# What a binder needs at the lysine-ringed face of a META domain protein

A lone tryptophan marks this binding site, a broad aromatic side chain on a strand, with lysines, a proline and several greasy residues around it. The target is the META domain-containing protein from Marinigracilibium pacificum, and the sequence shown may be one domain of it. The binder is a minibinder of 71 residues.

Target sequence: MKYTWRLNKIHMSEVNDASSFERIPNISFEKDGWFHGNTGCNIFKGKYKSEGNNLVFELLPITKKECPGRGENDLILSLGKTTNYRIENDLLILSNKEGDLLTYTTGK

Starting design: GETLEEYIIRRIREMLPDVNEVLDLDGEEIIPLDEPVDIEILSYRTYGDGNVVIVEARVNDHTLIFIIPLN

Every structure and outcome here comes from a structure prediction model; nothing was measured, so whether any design really binds is unknown.

The tryptophan is target Trp34. The site also includes strand residues Ile43, Lys45 and Pro61, the loop residue Leu60, and a helix with Ile76, Leu77 and Lys81. The starting binder meets it with one helix and three strands. Each design below edits the baseline, meaning the best design so far, and "above" or "below" refers to predicted binding.

## D18I

Problem: Binder position 18 lies on helix 1 and holds a charged aspartate. What does D18I do?

Solution: The design scores above the baseline and becomes the new one. Asp18 lies against target Leu60 and Pro61. Ile18 keeps Pro61 and adds Trp34 and the side chain of Lys45. A likely reason is that a greasy side chain suits tryptophan and proline better than a charge does. The binder also settles differently, with Asp26 now forming a salt bridge with target Lys65, so the gain may not belong to residue 18 alone.

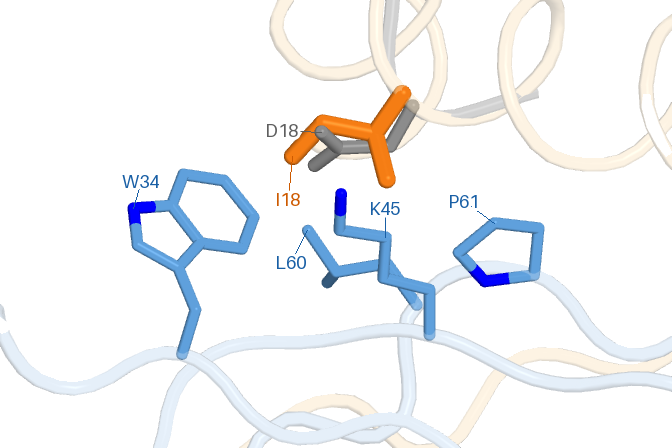
Close-up of D18I, with the old side chain in gray, the new one in orange and target residues Trp34, Lys45, Leu60 and Pro61 in blue. In every panel, a dashed line is a polar contact in that particular model; the discussion ignores those that don't recur across predictions.

## I67W

Problem: Ile67 sits on the binder's strand 3. What happens when I67W puts a large aromatic there?

Solution: This one scores far below the baseline, which stays unchanged. Ile67 touches target Leu59, Leu79 and Gly80, and its backbone hydrogen-bonds with Leu59. Trp67 gives up Leu59 and reaches Ile62, Ile76 and Leu77 instead. Nearby, binder Ile54 loses Leu77 and Leu64 loses Ile62. The extra bulk probably crowds out neighboring contacts.

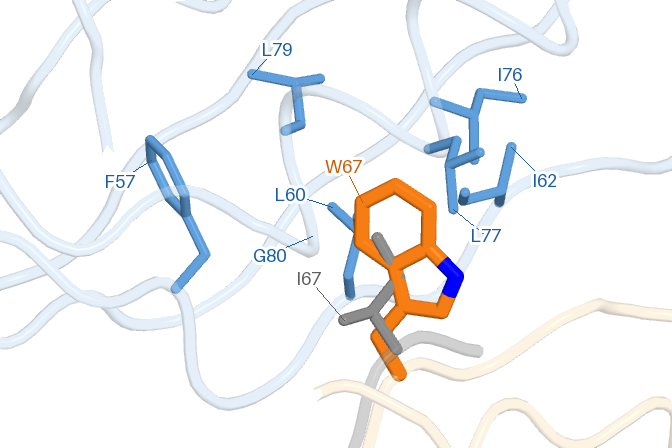
Close-up of I67W with target residues Phe57, Leu60, Ile62, Ile76, Leu77, Leu79 and Gly80.

## Y47W

Problem: Tyr47 is on the binder's strand 1. Can Y47W, one aromatic for another, serve as well?

Solution: The design scores below the baseline, so tyrosine stays. Both side chains rest against the same two residues of the target's helix, Leu77 and Lys81. The listed contacts therefore don't explain the drop.

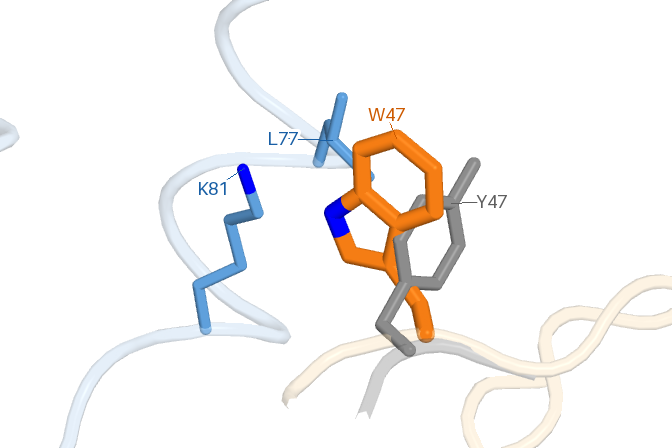
Close-up of Y47W with target residues Leu77 and Lys81.

## D26L/D49E/I67M

Problem: Three edits arrive together: D26L on helix 1, D49E in a loop and I67M on strand 3. How does the combination fare?

Solution: It scores far below the baseline and is dropped. Leu26 still meets target Ile43 and Thr63 but loses aspartate's salt bridge with Lys65. Glu49 makes only slight contact with Lys97, where Asp49 forms a salt bridge. Met67 keeps its predecessor's contacts and adds Phe57. Losing two charge pairs beside lysines plausibly hurts, but this design cannot say which edit matters most.

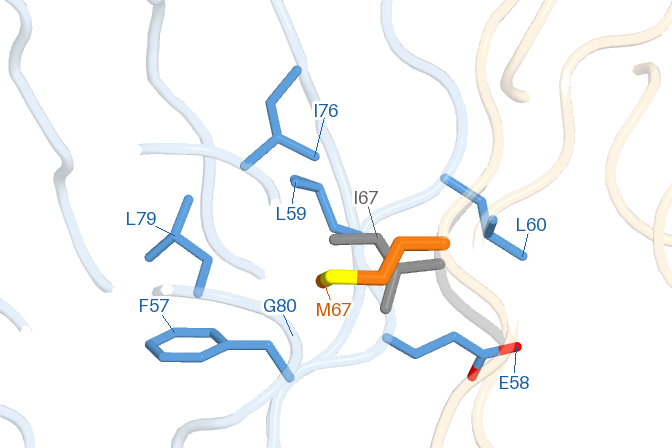
Close-up of I67M, one of the three edits, with target residues Phe57, Glu58, Leu59, Leu60, Ile76, Leu79 and Gly80.

## L25E

Problem: Leu25 is on helix 1. What does L25E, greasy to negatively charged, change?

Solution: The design scores level with the baseline, which is kept as it was. Leu25 only grazes target Ile43. Glu25 makes fuller contact there and adds a salt bridge with Lys45. One possible reason for the small effect is that binder Glu21 already pairs with that same lysine.

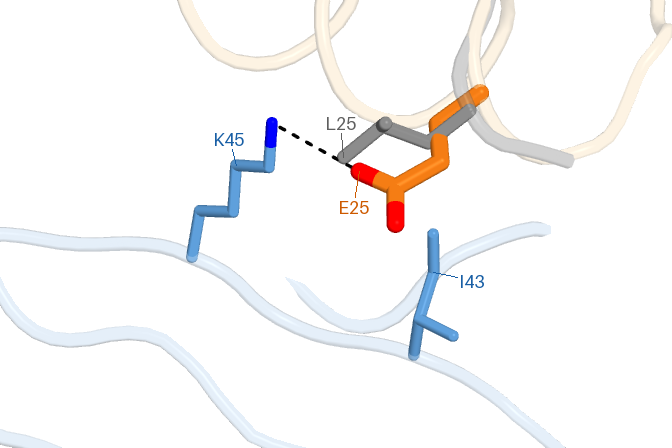
Close-up of L25E with target residues Ile43 and Lys45.

## I18F/N20P/I65V

Problem: This design joins I18F and N20P on helix 1 with I65V on strand 3. Does the set help?

Solution: It scores below the baseline, and none of the three is carried forward. Phe18 holds on to target Trp34 but loses Lys45 and Pro61. Residue 20 has no steady target contact before or after, while Val65 keeps isoleucine's contacts with Ile62 and Lys64. Binder Val22 also loses Ile43. Proline tends to disturb helices, which may contribute, but the edits are not separated.

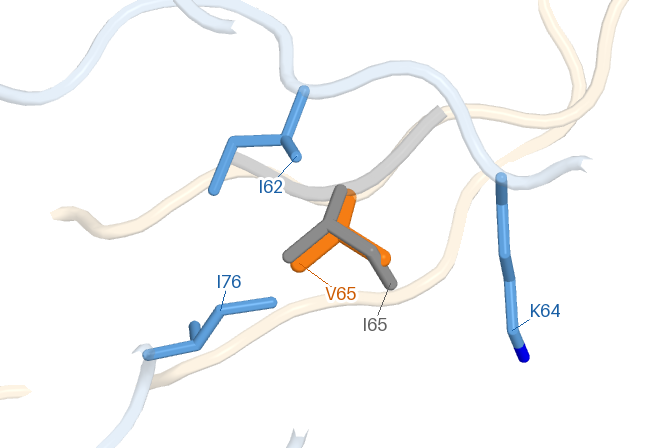
Close-up of I65V, one of the three edits, with target residues Ile62, Lys64 and Ile76.

## V22I

Problem: Val22 is on helix 1, one turn beyond Ile18. What does the slightly longer side chain of V22I do?

Solution: The design scores above the baseline and replaces it. Val22 touches target Ile43, Lys45 and Pro61. Ile22 keeps all three and adds Phe44, Ile62 and Thr63. The likely reason is simple: one more carbon covers more of a mostly greasy surface. Binder Ile67 loses its backbone hydrogen bond with Leu59, yet the design still comes out ahead.

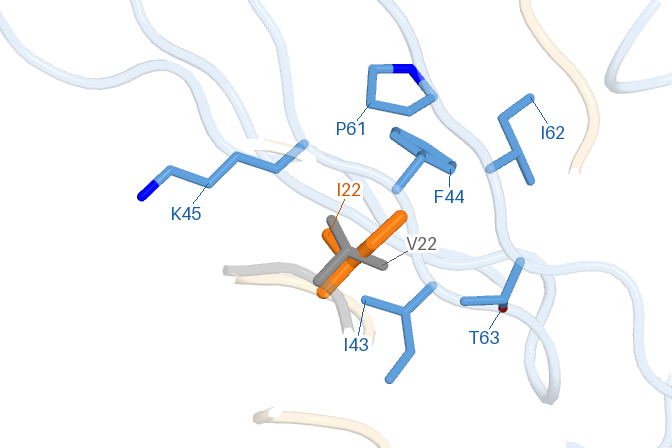
Close-up of V22I with target residues Ile43, Phe44, Lys45, Pro61, Ile62 and Thr63.

## E21K

Problem: Glu21 is a charged residue on helix 1. What if E21K reverses its charge?

Solution: This design scores below the baseline, and glutamate remains. Glu21 forms a salt bridge with target Lys45. Lys21 still lies against that residue, but the salt bridge is gone. Two positive charges now sit close together, which probably accounts for the loss.

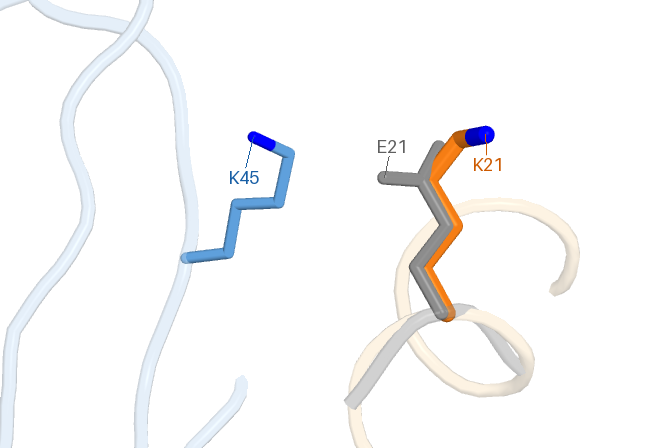
Close-up of E21K with target residue Lys45.

## V19A/L25E/G48N

Problem: Three edits come together again: V19A and L25E on helix 1, and G48N in a loop. What do they do as a set?

Solution: The set scores above the baseline, and all three edits are carried forward. Ala19 loosens valine's contact with target Pro61. Glu25 touches Ile43 and forms a salt bridge with Lys45. Gly48 has no steady contact, whereas Asn48 hydrogen-bonds to the backbone of Lys81 and to Asn96. Elsewhere, binder Arg11 gains a hydrogen bond to the backbone of Glu58, while Glu56 loses its salt bridge with Lys64. The new polar contacts may help, but the credit cannot be divided: L25E alone, on an earlier baseline, made no clear difference.

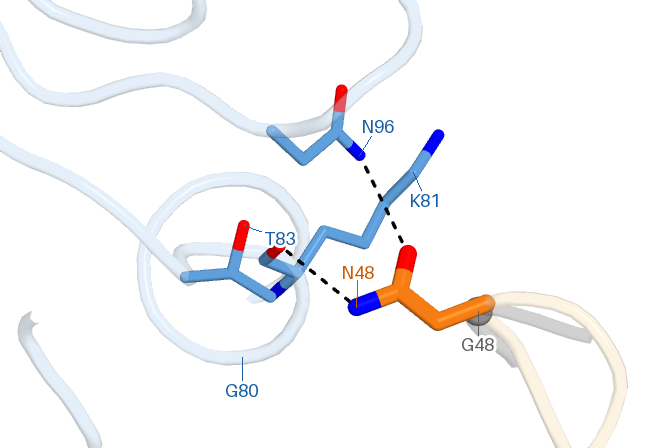
Close-up of G48N, one of the three edits, with target residues Gly80, Lys81, Thr83 and Asn96.

## Y47G

Problem: Y47G removes the whole side chain at position 47 on strand 1. How much does the design depend on it?

Solution: A great deal, it seems: the design scores far below the baseline, and tyrosine stays. Tyr47 covers target Leu77 and Lys81, while Gly47 has only a faint contact with Gly80. The missing aromatic surface is the likely cause.

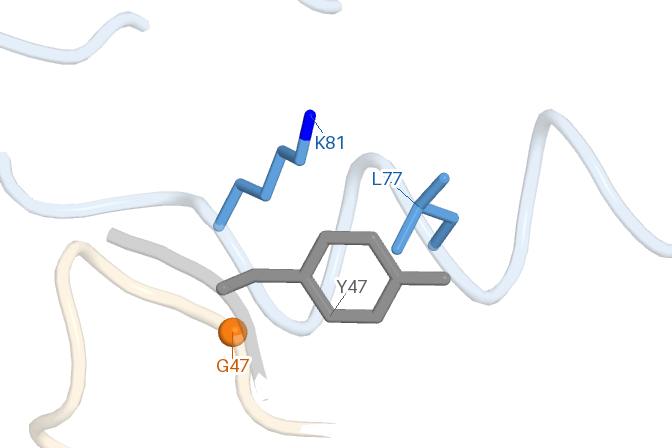
Close-up of Y47G with target residues Leu77 and Lys81.

## I65N

Problem: Ile65 lies on strand 3. Does I65N, which swaps a greasy side chain for a polar one, work here?

Solution: The design scores below the baseline and is not kept. Asn65 retains the backbone hydrogen bond with target Ile62 and the contacts with Ile62 and Lys64. The contacts at this position don't explain the result, though a polar group may suit the surface of Ile62 less well. Binder Arg11 also loses its hydrogen bond to Glu58.

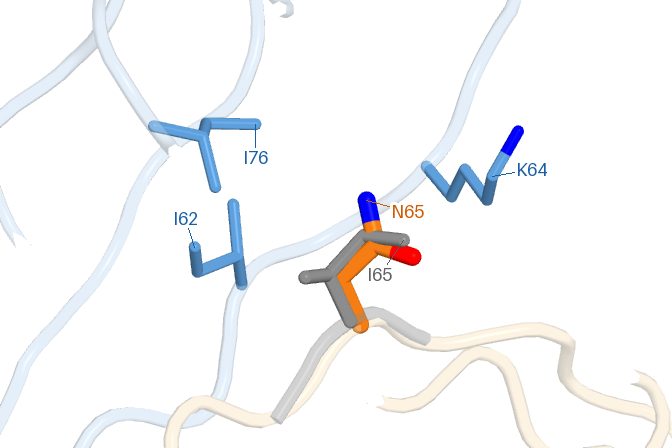
Close-up of I65N with target residues Ile62, Lys64 and Ile76.

## M15Q

Problem: Met15 is on helix 1. Can M15Q, similar in length but polar, take its place?

Solution: It scores below the baseline, so methionine stays. Met15 rests on target Leu59. Gln15 spreads thin contact over Glu58, Leu59, Leu60 and Pro61. A polar side chain is probably a poorer partner for leucine.

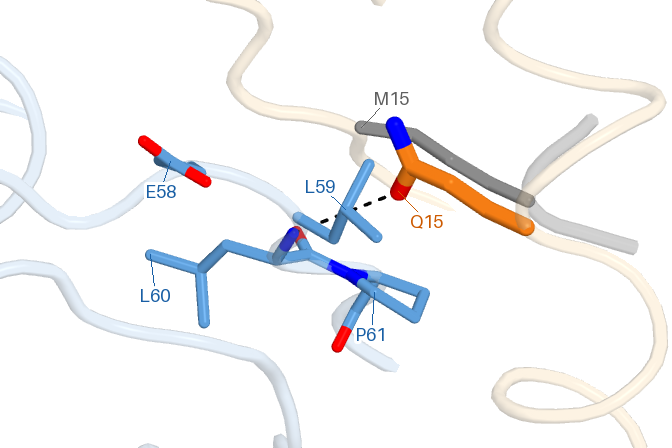
Close-up of M15Q with target residues Glu58, Leu59, Leu60 and Pro61.

## F66E

Problem: Phe66 is an aromatic on strand 3. What does F66E, with its negative charge, do?

Solution: The design scores below the baseline and is set aside. Phe66 lies against target Pro61. Glu66 still does, and also touches Leu60. Binder Arg11 exchanges its backbone hydrogen bond for a salt bridge with Glu58. Contact is not lost here, but a charge is likely a weaker match than an aromatic ring for proline and leucine.

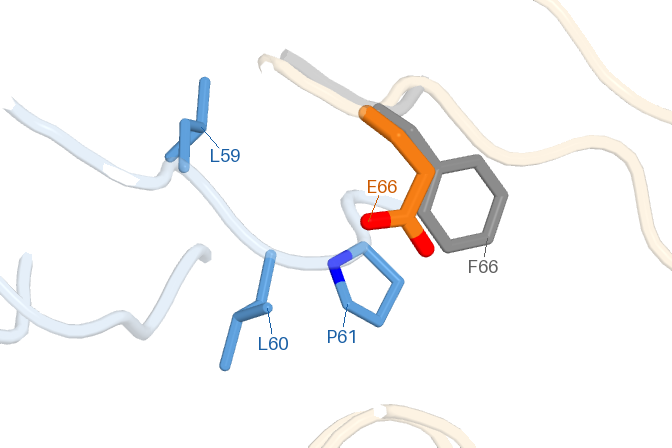
Close-up of F66E with target residues Leu59, Leu60 and Pro61.

## I67M

Problem: I67M, seen earlier within a triple edit, is now tried alone on strand 3. How does it do?

Solution: By itself it scores far below the baseline, and isoleucine is retained. Ile67 touches target Leu60, Ile62, Leu79 and Gly80. Met67 loses Ile62 but keeps the others and the backbone hydrogen bond with Leu60. Binder Tyr47 and Asn48 also lose contacts with Lys81. Methionine's flexible, unbranched chain may fill this spot less well.

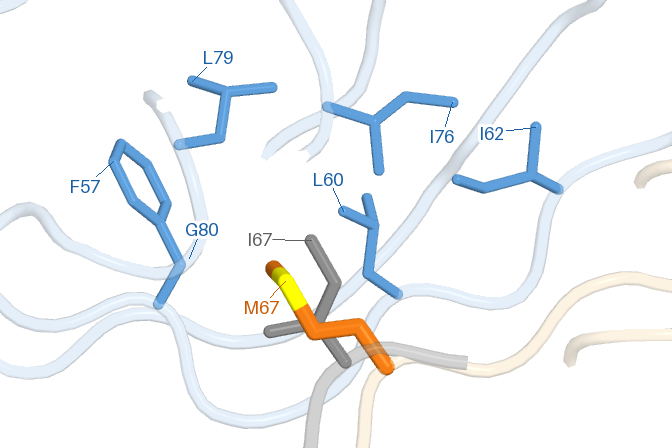
Close-up of I67M with target residues Phe57, Leu60, Ile62, Ile76, Leu79 and Gly80.

## D49P

Problem: Asp49 sits in the loop after strand 1. What follows from D49P?

Solution: The design scores far below the baseline, and aspartate stays. Asp49 forms a salt bridge with target Lys97. With Pro49 the model gives no reliable placement of the binder, so new contacts cannot be read. Proline has no charge to offer the lysine, which is one plausible part of the loss.

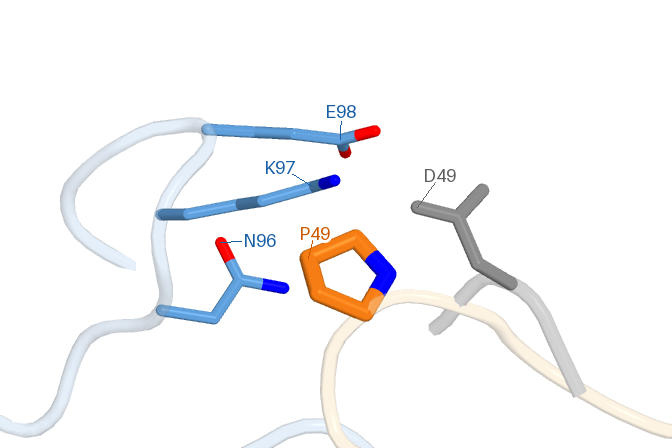
Close-up of D49P, laid onto the earlier design's pose, with target residues Asn96, Lys97 and Glu98.

## M15L

Problem: M15L keeps position 15 on helix 1 greasy but shortens it. Is that enough?

Solution: Not quite: the design scores below the baseline. Leu15 moves from target Leu59 to Leu60, and binder Ile67 loses its backbone hydrogen bond with Leu60. Methionine's longer reach probably suits this spot better.

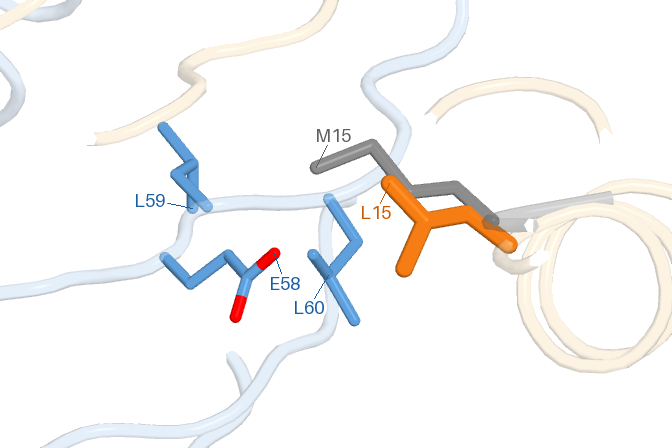
Close-up of M15L with target residues Glu58, Leu59 and Leu60.

## I54F

Problem: Ile54 is on strand 2. Does I54F, a larger greasy side chain, improve the fit?

Solution: It scores far below the baseline, so isoleucine remains. Ile54 touches target Leu77; Phe54 adds Asn73 and Ile76. However, the binder shifts, Met15 loses Leu59 and Ile18 loses Trp34. The larger ring probably gains local contact at the expense of the wider fit.

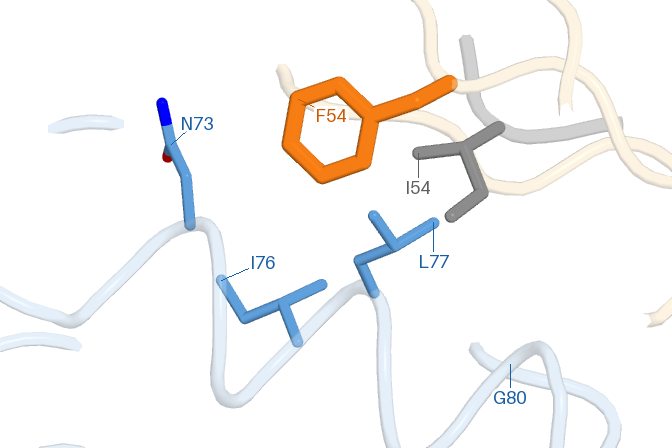
Close-up of I54F with target residues Asn73, Ile76, Leu77 and Gly80.

## The final design

The overall best is the design carrying D18I, V22I and V19A/L25E/G48N. It scores far above the starting design, and its predicted interface is confident.

Final design: GETLEEYIIRRIREMLPIANEILDEDGEEIIPLDEPVDIEILSYRTYNDGNVVIVEARVNDHTLIFIIPLN

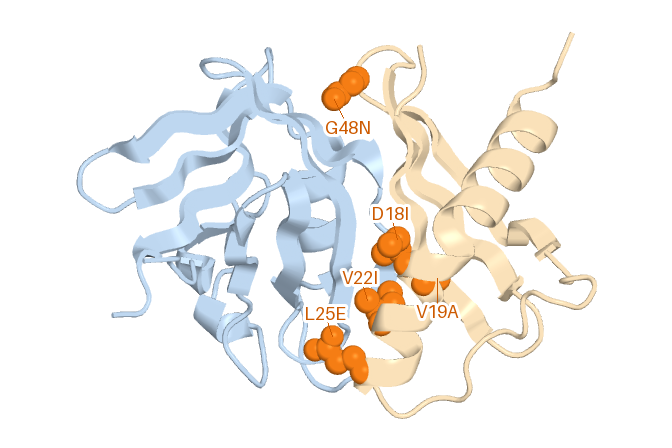
The whole final complex, with the target in pale blue, the binder in pale orange and the side chains that differ from the start as orange spheres.

## What this target wants from a binder

The predictions favor a greasy helix face flanked by negative charge. Isoleucine does well at binder positions 18 and 22, against target Trp34, Pro61 and Ile43, and methionine at 15 outscores both glutamine and leucine. Glutamate at 21 suits Lys45, where lysine does worse. Glu25 can reach the same lysine, but its own benefit is unproven.

On the strands, the predictions favor keeping Tyr47 over Leu77 and Lys81, since tryptophan loses ground and glycine loses far more. Ile67 and Ile54 look sensitive to shape: tryptophan or methionine at 67, and phenylalanine at 54, fall far behind even where they touch the target well. Phe66 is preferred to glutamate beside Pro61, and Ile65 to asparagine.

In the loop, Asp49 pairs with Lys97, and proline there does badly. Asn48 adds hydrogen bonds, though its share of the gain is unknown, as is that of Ala19. The predictions advise against positive charge near Lys45, polar or charged replacements on the greasy positions tested, and added bulk at 54 or 67. More contacts alone do not make a better design.